Mutating a minibinder against an archaeal DNA-repair protein

The target was the methylated-DNA--[protein]-cysteine S-methyltransferase of Candidatus Woesearchaeota, a member of a family that repairs DNA by moving an alkyl group from a damaged base onto one of its own cysteines. The sequence used here may be one domain of it. The structures, and the verdicts on binding, were all computed from models of the two proteins together; nothing was measured.

Target sequence: MRLDERVWAFVSKVPEGKVTTYGEIAKALGTKAFRAIGGALSRNPTPIVVPCHRVVKSNGGIGGFFGKKRLISKKRELLEKEGIRFKERSDGLYVDDFKRMLFRF

The binder was a minibinder of 88 residues, built mainly from helices.

Starting design: DEEDEEYEEFILKLMKLYEELQDAEDKEEFRRAMREFLESIGRYAELSEFNKRLIREYLRKLGRKVGMSDEEVDREVERVFREIEESR

The two are predicted to dock like this:
Amino acid sequence: MRLDERVWAFVSKVPEGKVTTYGEIAKALGTKAFRAIGGALSRNPTPIVVPCHRVVKSNGGIGGFFGKKRLISKKRELLEKEGIRFKERSDGLYVDDFKRMLFRF
Amino acid sequence: DEEDEEYEEFILKLMKLYEELQDAEDKEEFRRAMREFLESIGRYAELSEFNKRLIREYLRKLGRKVGMSDEEVDREVERVFREIEESR
């Protein structure tokens, strides 16, 4: 199975109301290839179905969404509709109650 | 550099259709939203059988909320994607 498909299969398991991280995906795959995981997420042909919006940074920072700053607000909107709350810091938005909201594979 | 506006429009359209799928109150509303969702994805990207399987699993779960059977969902997915492939 190709790496992209493995990434998409794992991300598809993340339930509504939870988030996961690049690190959790890497752990599940048994790899350290974080850049390759980021590439797989950016090549996702079926956003929403494969919920790449639920993948955040390891420190709980919201992170990017398809490389567009105005889409970050849409990522936030999607996650808030799913029950995720954010706290604002000087350097960006962070998942509130991150350890509780984190989905591990 | 400027982001691909076509890709951004695709993402935003899917986000709107996602809301319609979630908010559908009956089979008829769900089927209409599902068809538009599938058409948008299928026109934008060529989908492997792996991608189509993930799509079916996702839509089956949502369809159950409005009483749509897995078989009804599968049939609609197959019909829409076949129509797209035949129009190429």

In the starting model, the binder's first helix did much of the contacting. Its Y7 and I11 lay against target F66, and I11 also met target P47, as did F10 and L14. Further along, L12 sat on target L71 and K74, M15 on K74 and L78, and Y18 on I48 and L78, with a hydrogen bond to target E82. Binder E8 formed a salt bridge with target R70, while E19 sat near target E77, which carries the same charge. From the second helix, F37 covered target I48 and V49. L47, in a loop, rested on target P45. In the third helix, F50 reached target M1 and E5, I55 met T46 and V49, and Y58 met V49. This was the first baseline, and each design below was compared with the baseline of its moment.

The first design paired I41->A in the second helix with L47->N in the loop. Checked in silico, the pair looked like a binder downgrade, so the baseline stayed as it was. I41 had only grazed target P45, T46 and V49, and A41 had no lasting contact. L47 had rested on target P45, and N47 lost that hold, although binder N51 now met target W8. A likely reason is the loss of greasy surface at both positions, but the pair cannot say which mattered more.

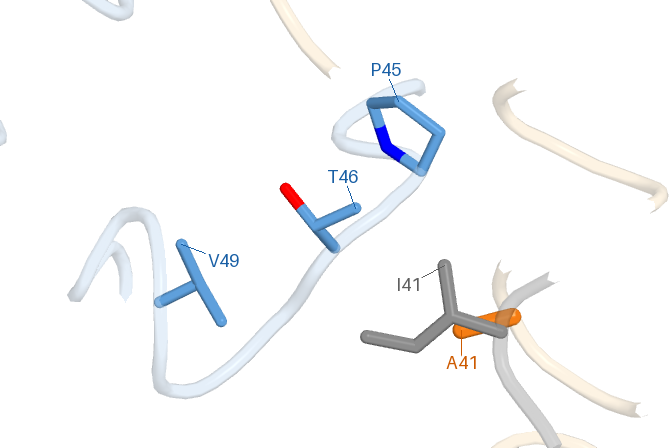
Close-up of I41->A near target P45, T46 and V49, with the old side chain gray, the new one orange and the target's residues blue. Dashes in these pictures mark polar contacts in a single prediction; the discussion ignores those that don't recur across predictions.

The next design combined E8->Q and Q22->K, both in the first helix. The effect on predicted binding, judged against the baseline, was an improvement, and both mutations were carried forward. Q8 gave up the salt bridge with target R70 but stayed against L71. Q22 had been loosely placed near target E16, and K22 formed a salt bridge with it. Binder M15 also gained contact with target E77. The new pairing of opposite charges at E16 may have outweighed the one lost at R70, though the two mutations were not separated.

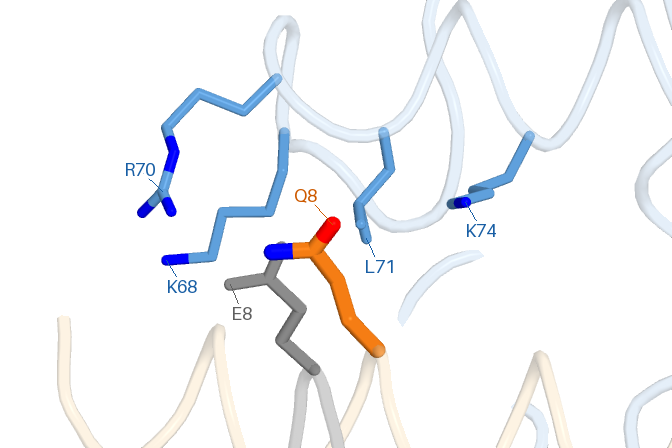
Close-up of E8->Q near target K68, R70, L71 and K74.

With that baseline, L14->I and F37->Y were tried together. This mutant was predicted to bind the target less avidly than the baseline, and it was set aside. I14 kept the contacts of L14 with target P47 and I48. Y37 held on to target V49 and made a hydrogen bond to the backbone of P47, but lost its contact with I48. Elsewhere, binder I41 gained contact with target T46. These contacts look like a near-even trade, so they do not really explain the decline.

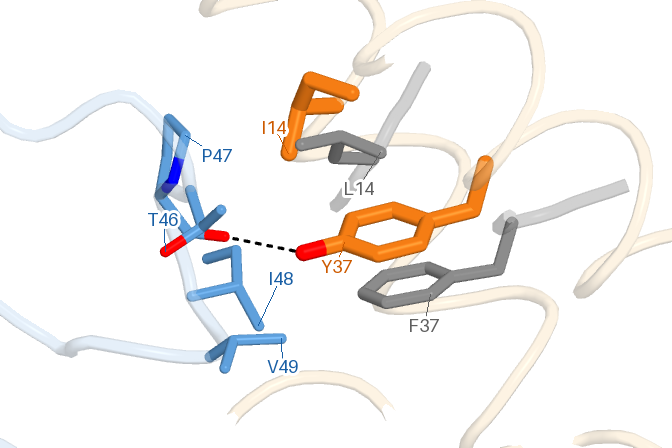
Close-up of F37->Y and L14->I near target T46, P47, I48 and V49.

L12->Q and M15->K came next, neighbors on the first helix. Given both, the binder was expected to bind the target no differently, and the baseline was kept. Q12 only grazed target K74, where L12 had sat firmly. K15 let go of target E77, stayed on L78 and picked up I48, while binder F37 lost I48. Lysine's long carbon chain may have preserved enough greasy contact to keep the balance.

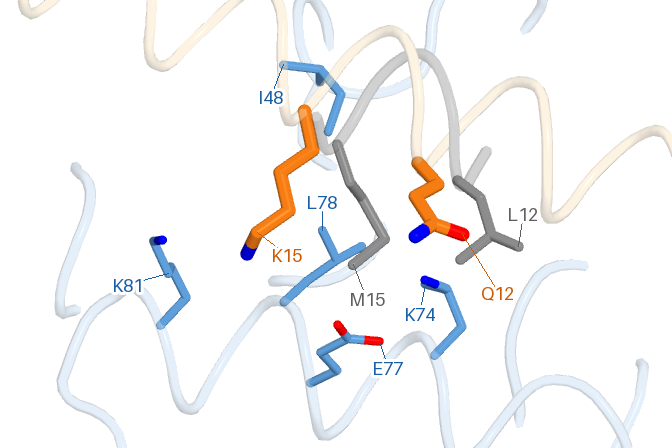
Close-up of M15->K and L12->Q near target I48, K74, E77, L78 and K81.

The following design joined F37->W to A45->F. What it produced, where the target was concerned, was much weaker predicted binding, so neither mutation was kept. W37 still met target V49 but no longer I48, while F45 gained a firm contact with target P45. On the first helix, D4 lost its salt bridge with target R70 and F10 lost P47, even as Q8, L12 and M15 found new neighbors. Two bulkier aromatic side chains may have forced the binder to settle differently.

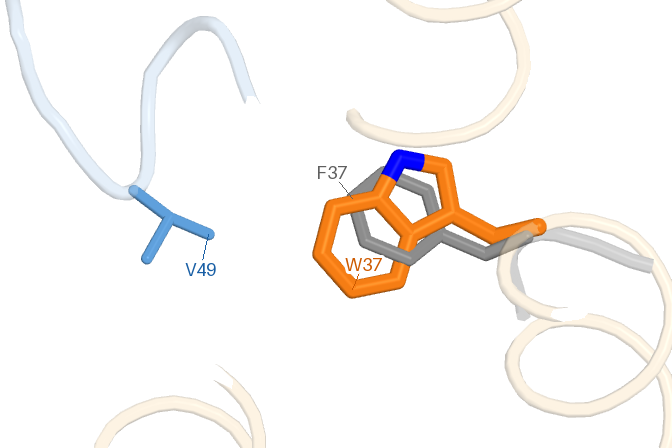
Close-up of F37->W near target V49, with the old binder laid onto the new pose.

N51->Y, in the third helix, was tested alone. Predicted binding strength seemed lower than for the baseline, which therefore stood. N51 had only brushed target W8, P45 and T46. Y51 lay against W8, P45, V49 and V50, with hydrogen bonds to target N44 and to the backbone of T46. Yet binder F10 lost target P47 and I55 lost T46. The large side chain may have won its own contacts at the expense of others, a reminder that a busier position is not always a better one.

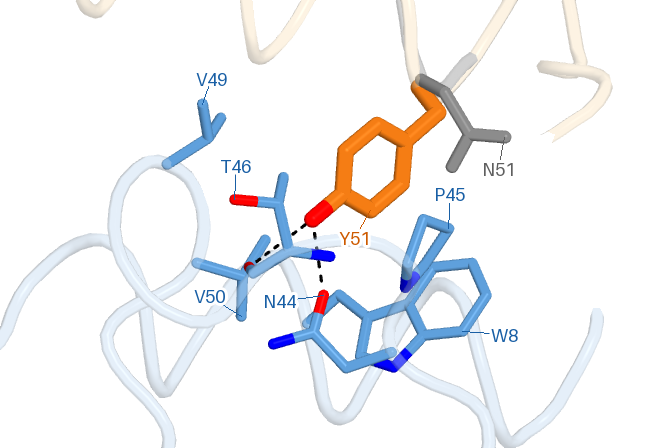
Close-up of N51->Y near target W8, N44, P45, T46, V49 and V50.

Position 51 was changed again, this time as N51->K with Y58->H. Checked in silico, the pair looked like a severe binder downgrade, and the baseline was unchanged. K51 gained firmer contact with target W8 and P45, and H58 stayed on V49. Meanwhile binder Y18 lost a hydrogen bond to target E16, and F37 lost I48. Histidine is smaller and more polar than tyrosine, so it may suit greasy V49 less well, but the pair leaves the blame unassigned.

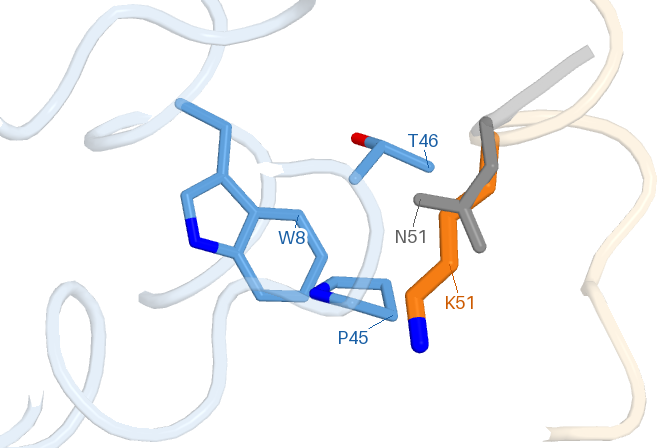
Close-up of N51->K near target W8, P45 and T46.

F10->V and L12->Q were then combined on the first helix. The effect on predicted binding, judged against the baseline, was neutral, and neither mutation was adopted. V10 lost the contact F10 had made with target P47, as might be expected of a smaller side chain. Q12 exchanged greasy contact with target K74 for a hydrogen bond to it, and binder Y7 gained contact with K68. These gains may have offset the loss at P47.

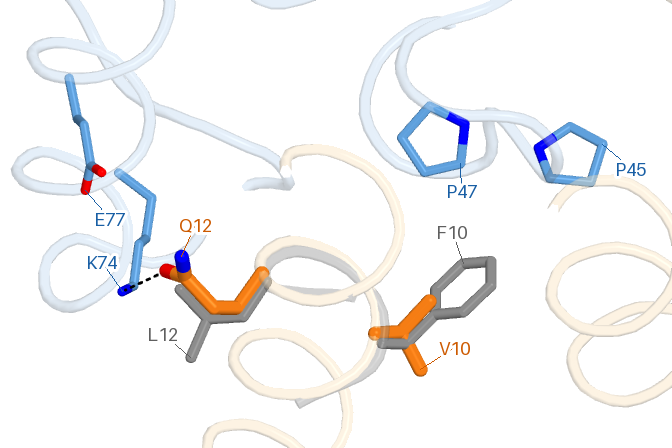
Close-up of L12->Q and F10->V near target P45, P47, K74 and E77.

D4->E, near the start of the first helix, was paired with L54->F in the third. This mutant was predicted to bind the target less avidly than the baseline, which remained in place. D4 had formed salt bridges with target K68 and R70, and E4 kept only the one with R70. F54 spread from target W8 onto A9, S12 and V50, while binder F37 lost I48. The missing charge pair is one possible reason; the extra bulk at 54 is another.

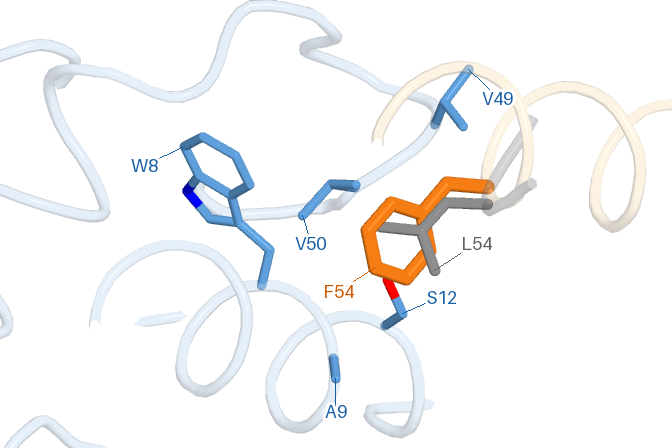
Close-up of L54->F near target W8, A9, S12, V49 and V50.

Y7->L was a single mutation on the first helix. Given it, the binder was expected to bind the target better, and L7 became part of the baseline. Y7 had lain against target F66 and L71, and L7 touched the same two residues. The contacts alone therefore do not explain the gain. Leucine lacks tyrosine's polar hydroxyl, which may suit this greasy patch.

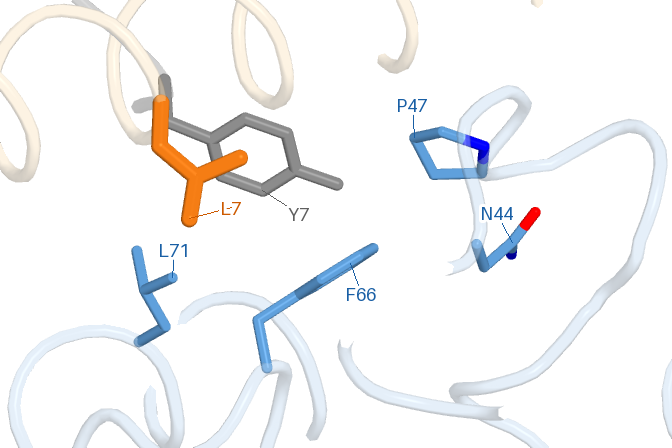
Close-up of Y7->L near target N44, P47, F66 and L71.

D1->Y and D4->R then changed the charge at the binder's start. What they produced, where the target was concerned, was unaltered predicted binding, and the baseline was retained. D1 had only grazed target R70, and Y1 found no lasting contact. R4 gave up the salt bridge with target K68 and lay against R70, which is also positive. Binder I11 swapped target F65 for P47. Losing an attraction and gaining a repulsion would suggest a decline, so the contacts do not account for this result.

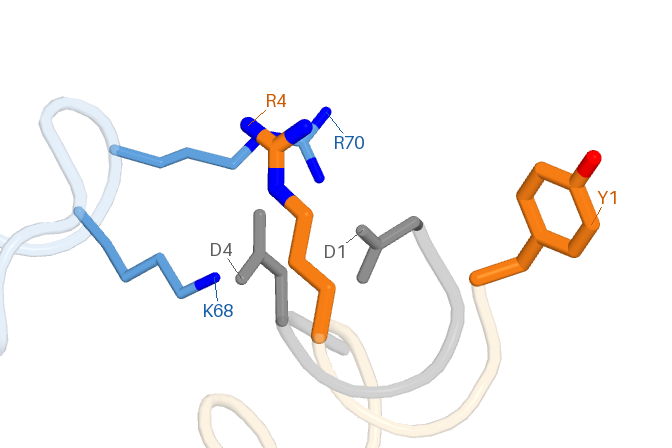
Close-up of D4->R and D1->Y near target K68 and R70.

Q8->F was next combined with I41->L. Predicted binding strength seemed higher than for the baseline, and both mutations were carried forward. Q8 had touched only target L71, whereas F8 covered R70, L71 and K74. L41 made firm contact with target T46, where I41 had merely grazed its surroundings. Binder Y58 also gained I48, and Y18 gained E82. A larger greasy side chain at 8 probably suits L71 and the carbon chains of its neighbors, though the share owed to each mutation is unknown.

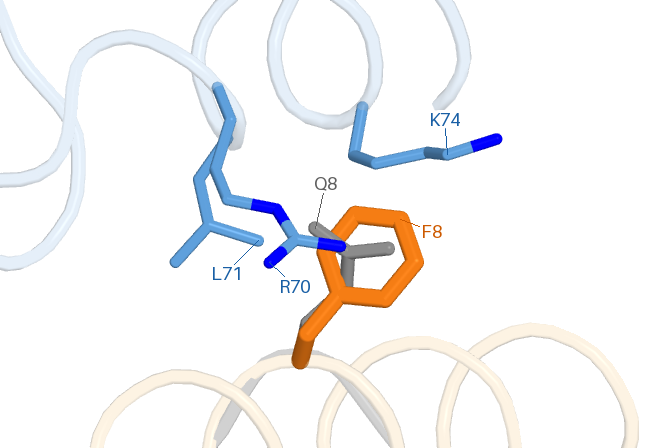
Close-up of Q8->F near target R70, L71 and K74.

L7->R and L47->N formed the following pair. Checked in silico, they looked like a severe binder downgrade, and the baseline was left alone. L7 had met target F66, K68 and L71, and R7 kept only F66. N47 again lost target P45, though binder Y44 now touched it. Further off, Y18 lost contacts with target R54 and E82, and L54 lost W8. A positive charge beside greasy residues and positive K68 was probably unwelcome, but the loss at 47 came with it.

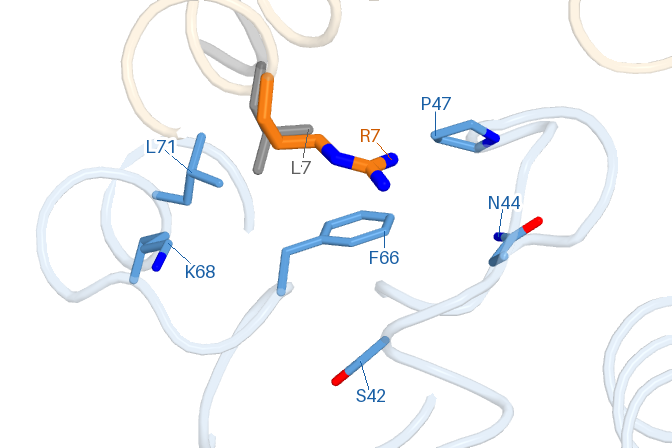
Close-up of L7->R near target S42, N44, P47, F66, K68 and L71.

Two neighbors on the first helix, F10->V and I11->V, were shortened together. The effect on predicted binding, judged against the baseline, was a reduction, so both were dropped. V10 lost target P47. I11 had held P47, F66 and L71, while V11 only skimmed F65 and F66. Binder Y18 also lost E82, and Y58 lost I48. The lost greasy contact probably hurt. F10->V had been part of a neutral pair earlier, which casts some suspicion on I11->V without proving it.

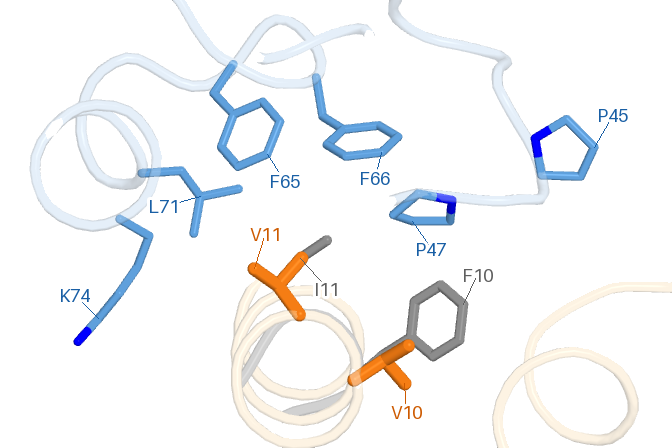
Close-up of I11->V and F10->V near target P45, P47, F65, F66, L71 and K74.

L12->P and L47->R were tried next. This mutant was predicted to bind the target far less avidly than the baseline, which was kept. P12 barely met target K74, and R47 lost P45. Binder Y18 lost R54 and E82, and L54 lost W8, while L14 gained I48 and N51 gained W8. Proline tends to disrupt helices, a likely reason here, since glutamine at 12 had twice been tolerated in pairs. The change at 47 may have added to the harm.

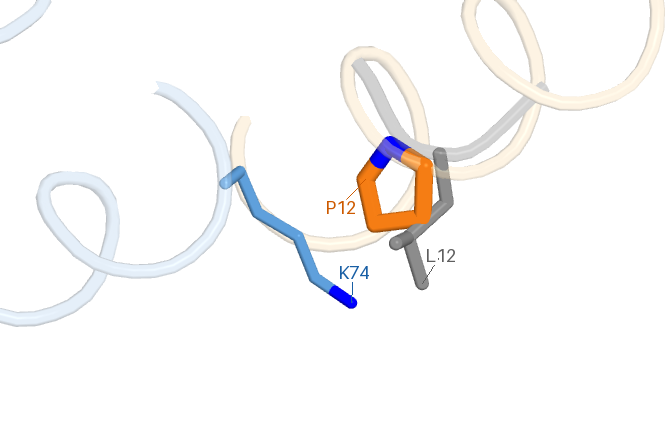
Close-up of L12->P near target K74.

Y18->N was tested alone. Given it, the binder was expected to bind the target no differently, so Y18 stayed in the baseline. Y18 had touched target I48, L78 and E82, with hydrogen bonds to R54 and E82. N18 kept only I48, and binder F37 lost that same residue. Such losses would suggest weaker binding, and the contacts do not show why none was predicted.

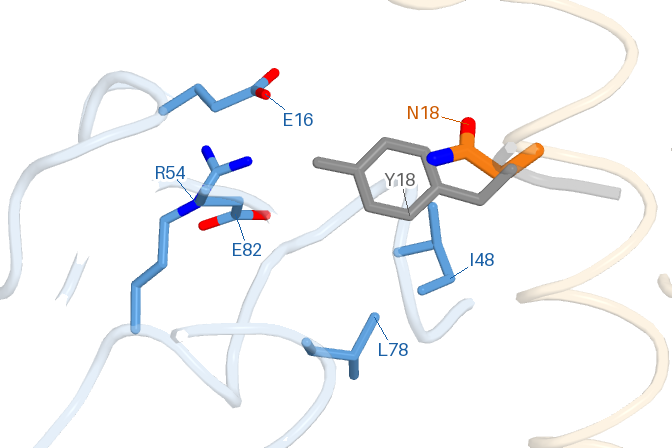
Close-up of Y18->N near target E16, I48, R54, L78 and E82.

M15->Q was also tested alone. What it produced, where the target was concerned, was unaltered predicted binding, and M15 was retained. M15 had lain against target K74, E77 and L78. Q15 kept L78 and reached K81 instead of the other two. Binder F8 lost R70, while L14 gained I48. Glutamine is similar in length to methionine, which may be why the swap was tolerated.

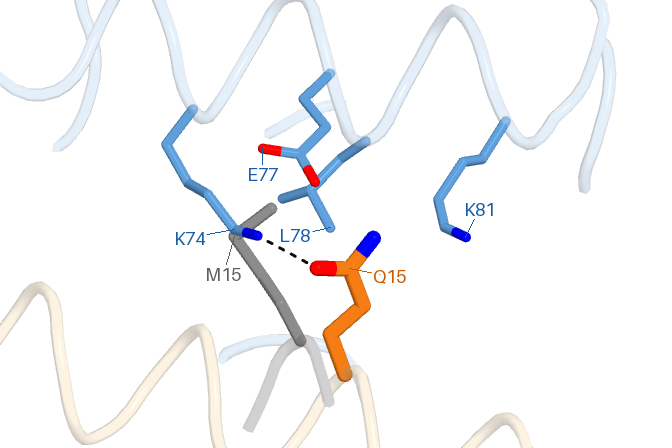
Close-up of M15->Q near target K74, E77, L78 and K81.

The best design overall was the baseline reached with Q8->F and I41->L. Relative to the start it carried Y7->L, E8->F, Q22->K and I41->L, and it was predicted to bind far better than the starting design.

Best design: DEEDEELFEFILKLMKLYEELKDAEDKEEFRRAMREFLESLGRYAELSEFNKRLIREYLRKLGRKVGMSDEEVDREVERVFREIEESR

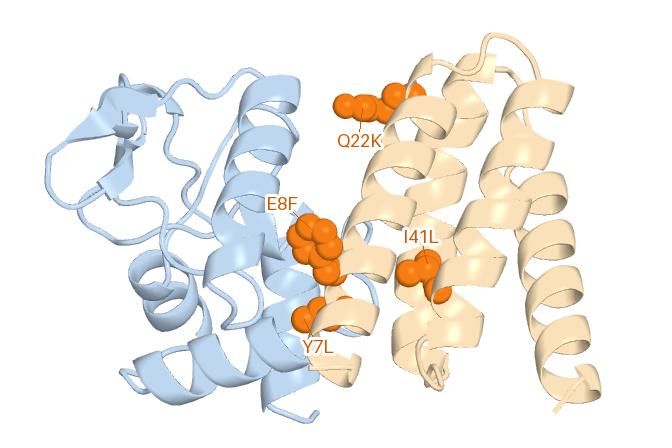
The whole complex of the best design, with the target pale blue, the binder pale orange and the side chains that differ from the start shown as orange spheres.

Taken together, the predictions favor a binder that lays a greasy first helix along target P47, F66 and L71. Position 7 favored leucine over tyrosine, and arginine there belonged to a much weaker pair. Position 8 did best with phenylalanine, over R70, L71 and K74, though it was always changed alongside another residue. I11 seems worth keeping at full size. F10 is less certain, since valine there appeared in one neutral pair and one weaker one.

Charge appears useful at the edges. K22 facing target E16 came with an improvement, while position 4 gave mixed signals: arginine was tolerated in a pair despite facing R70.

On the other side of the site, the predictions favor phenylalanine at 37, against I48 and V49, since tyrosine and tryptophan both came in weaker pairs. They also favor leucine at 41, near T46, and at 47, on P45. Polar or charged replacements at 47 lost P45 each time and always came in weaker pairs, though never alone. In the third helix, Y58 on V49 and L54 on W8 seem best left as they are.

Some positions looked forgiving. Methionine at 15 could become glutamine, and tyrosine at 18 asparagine, with no predicted change, and position 12 accepted glutamine in pairs. What the predictions advise against is proline within the first helix, positive charge at position 7, and added bulk at 51, where tyrosine gained contacts yet was still predicted to weaken binding.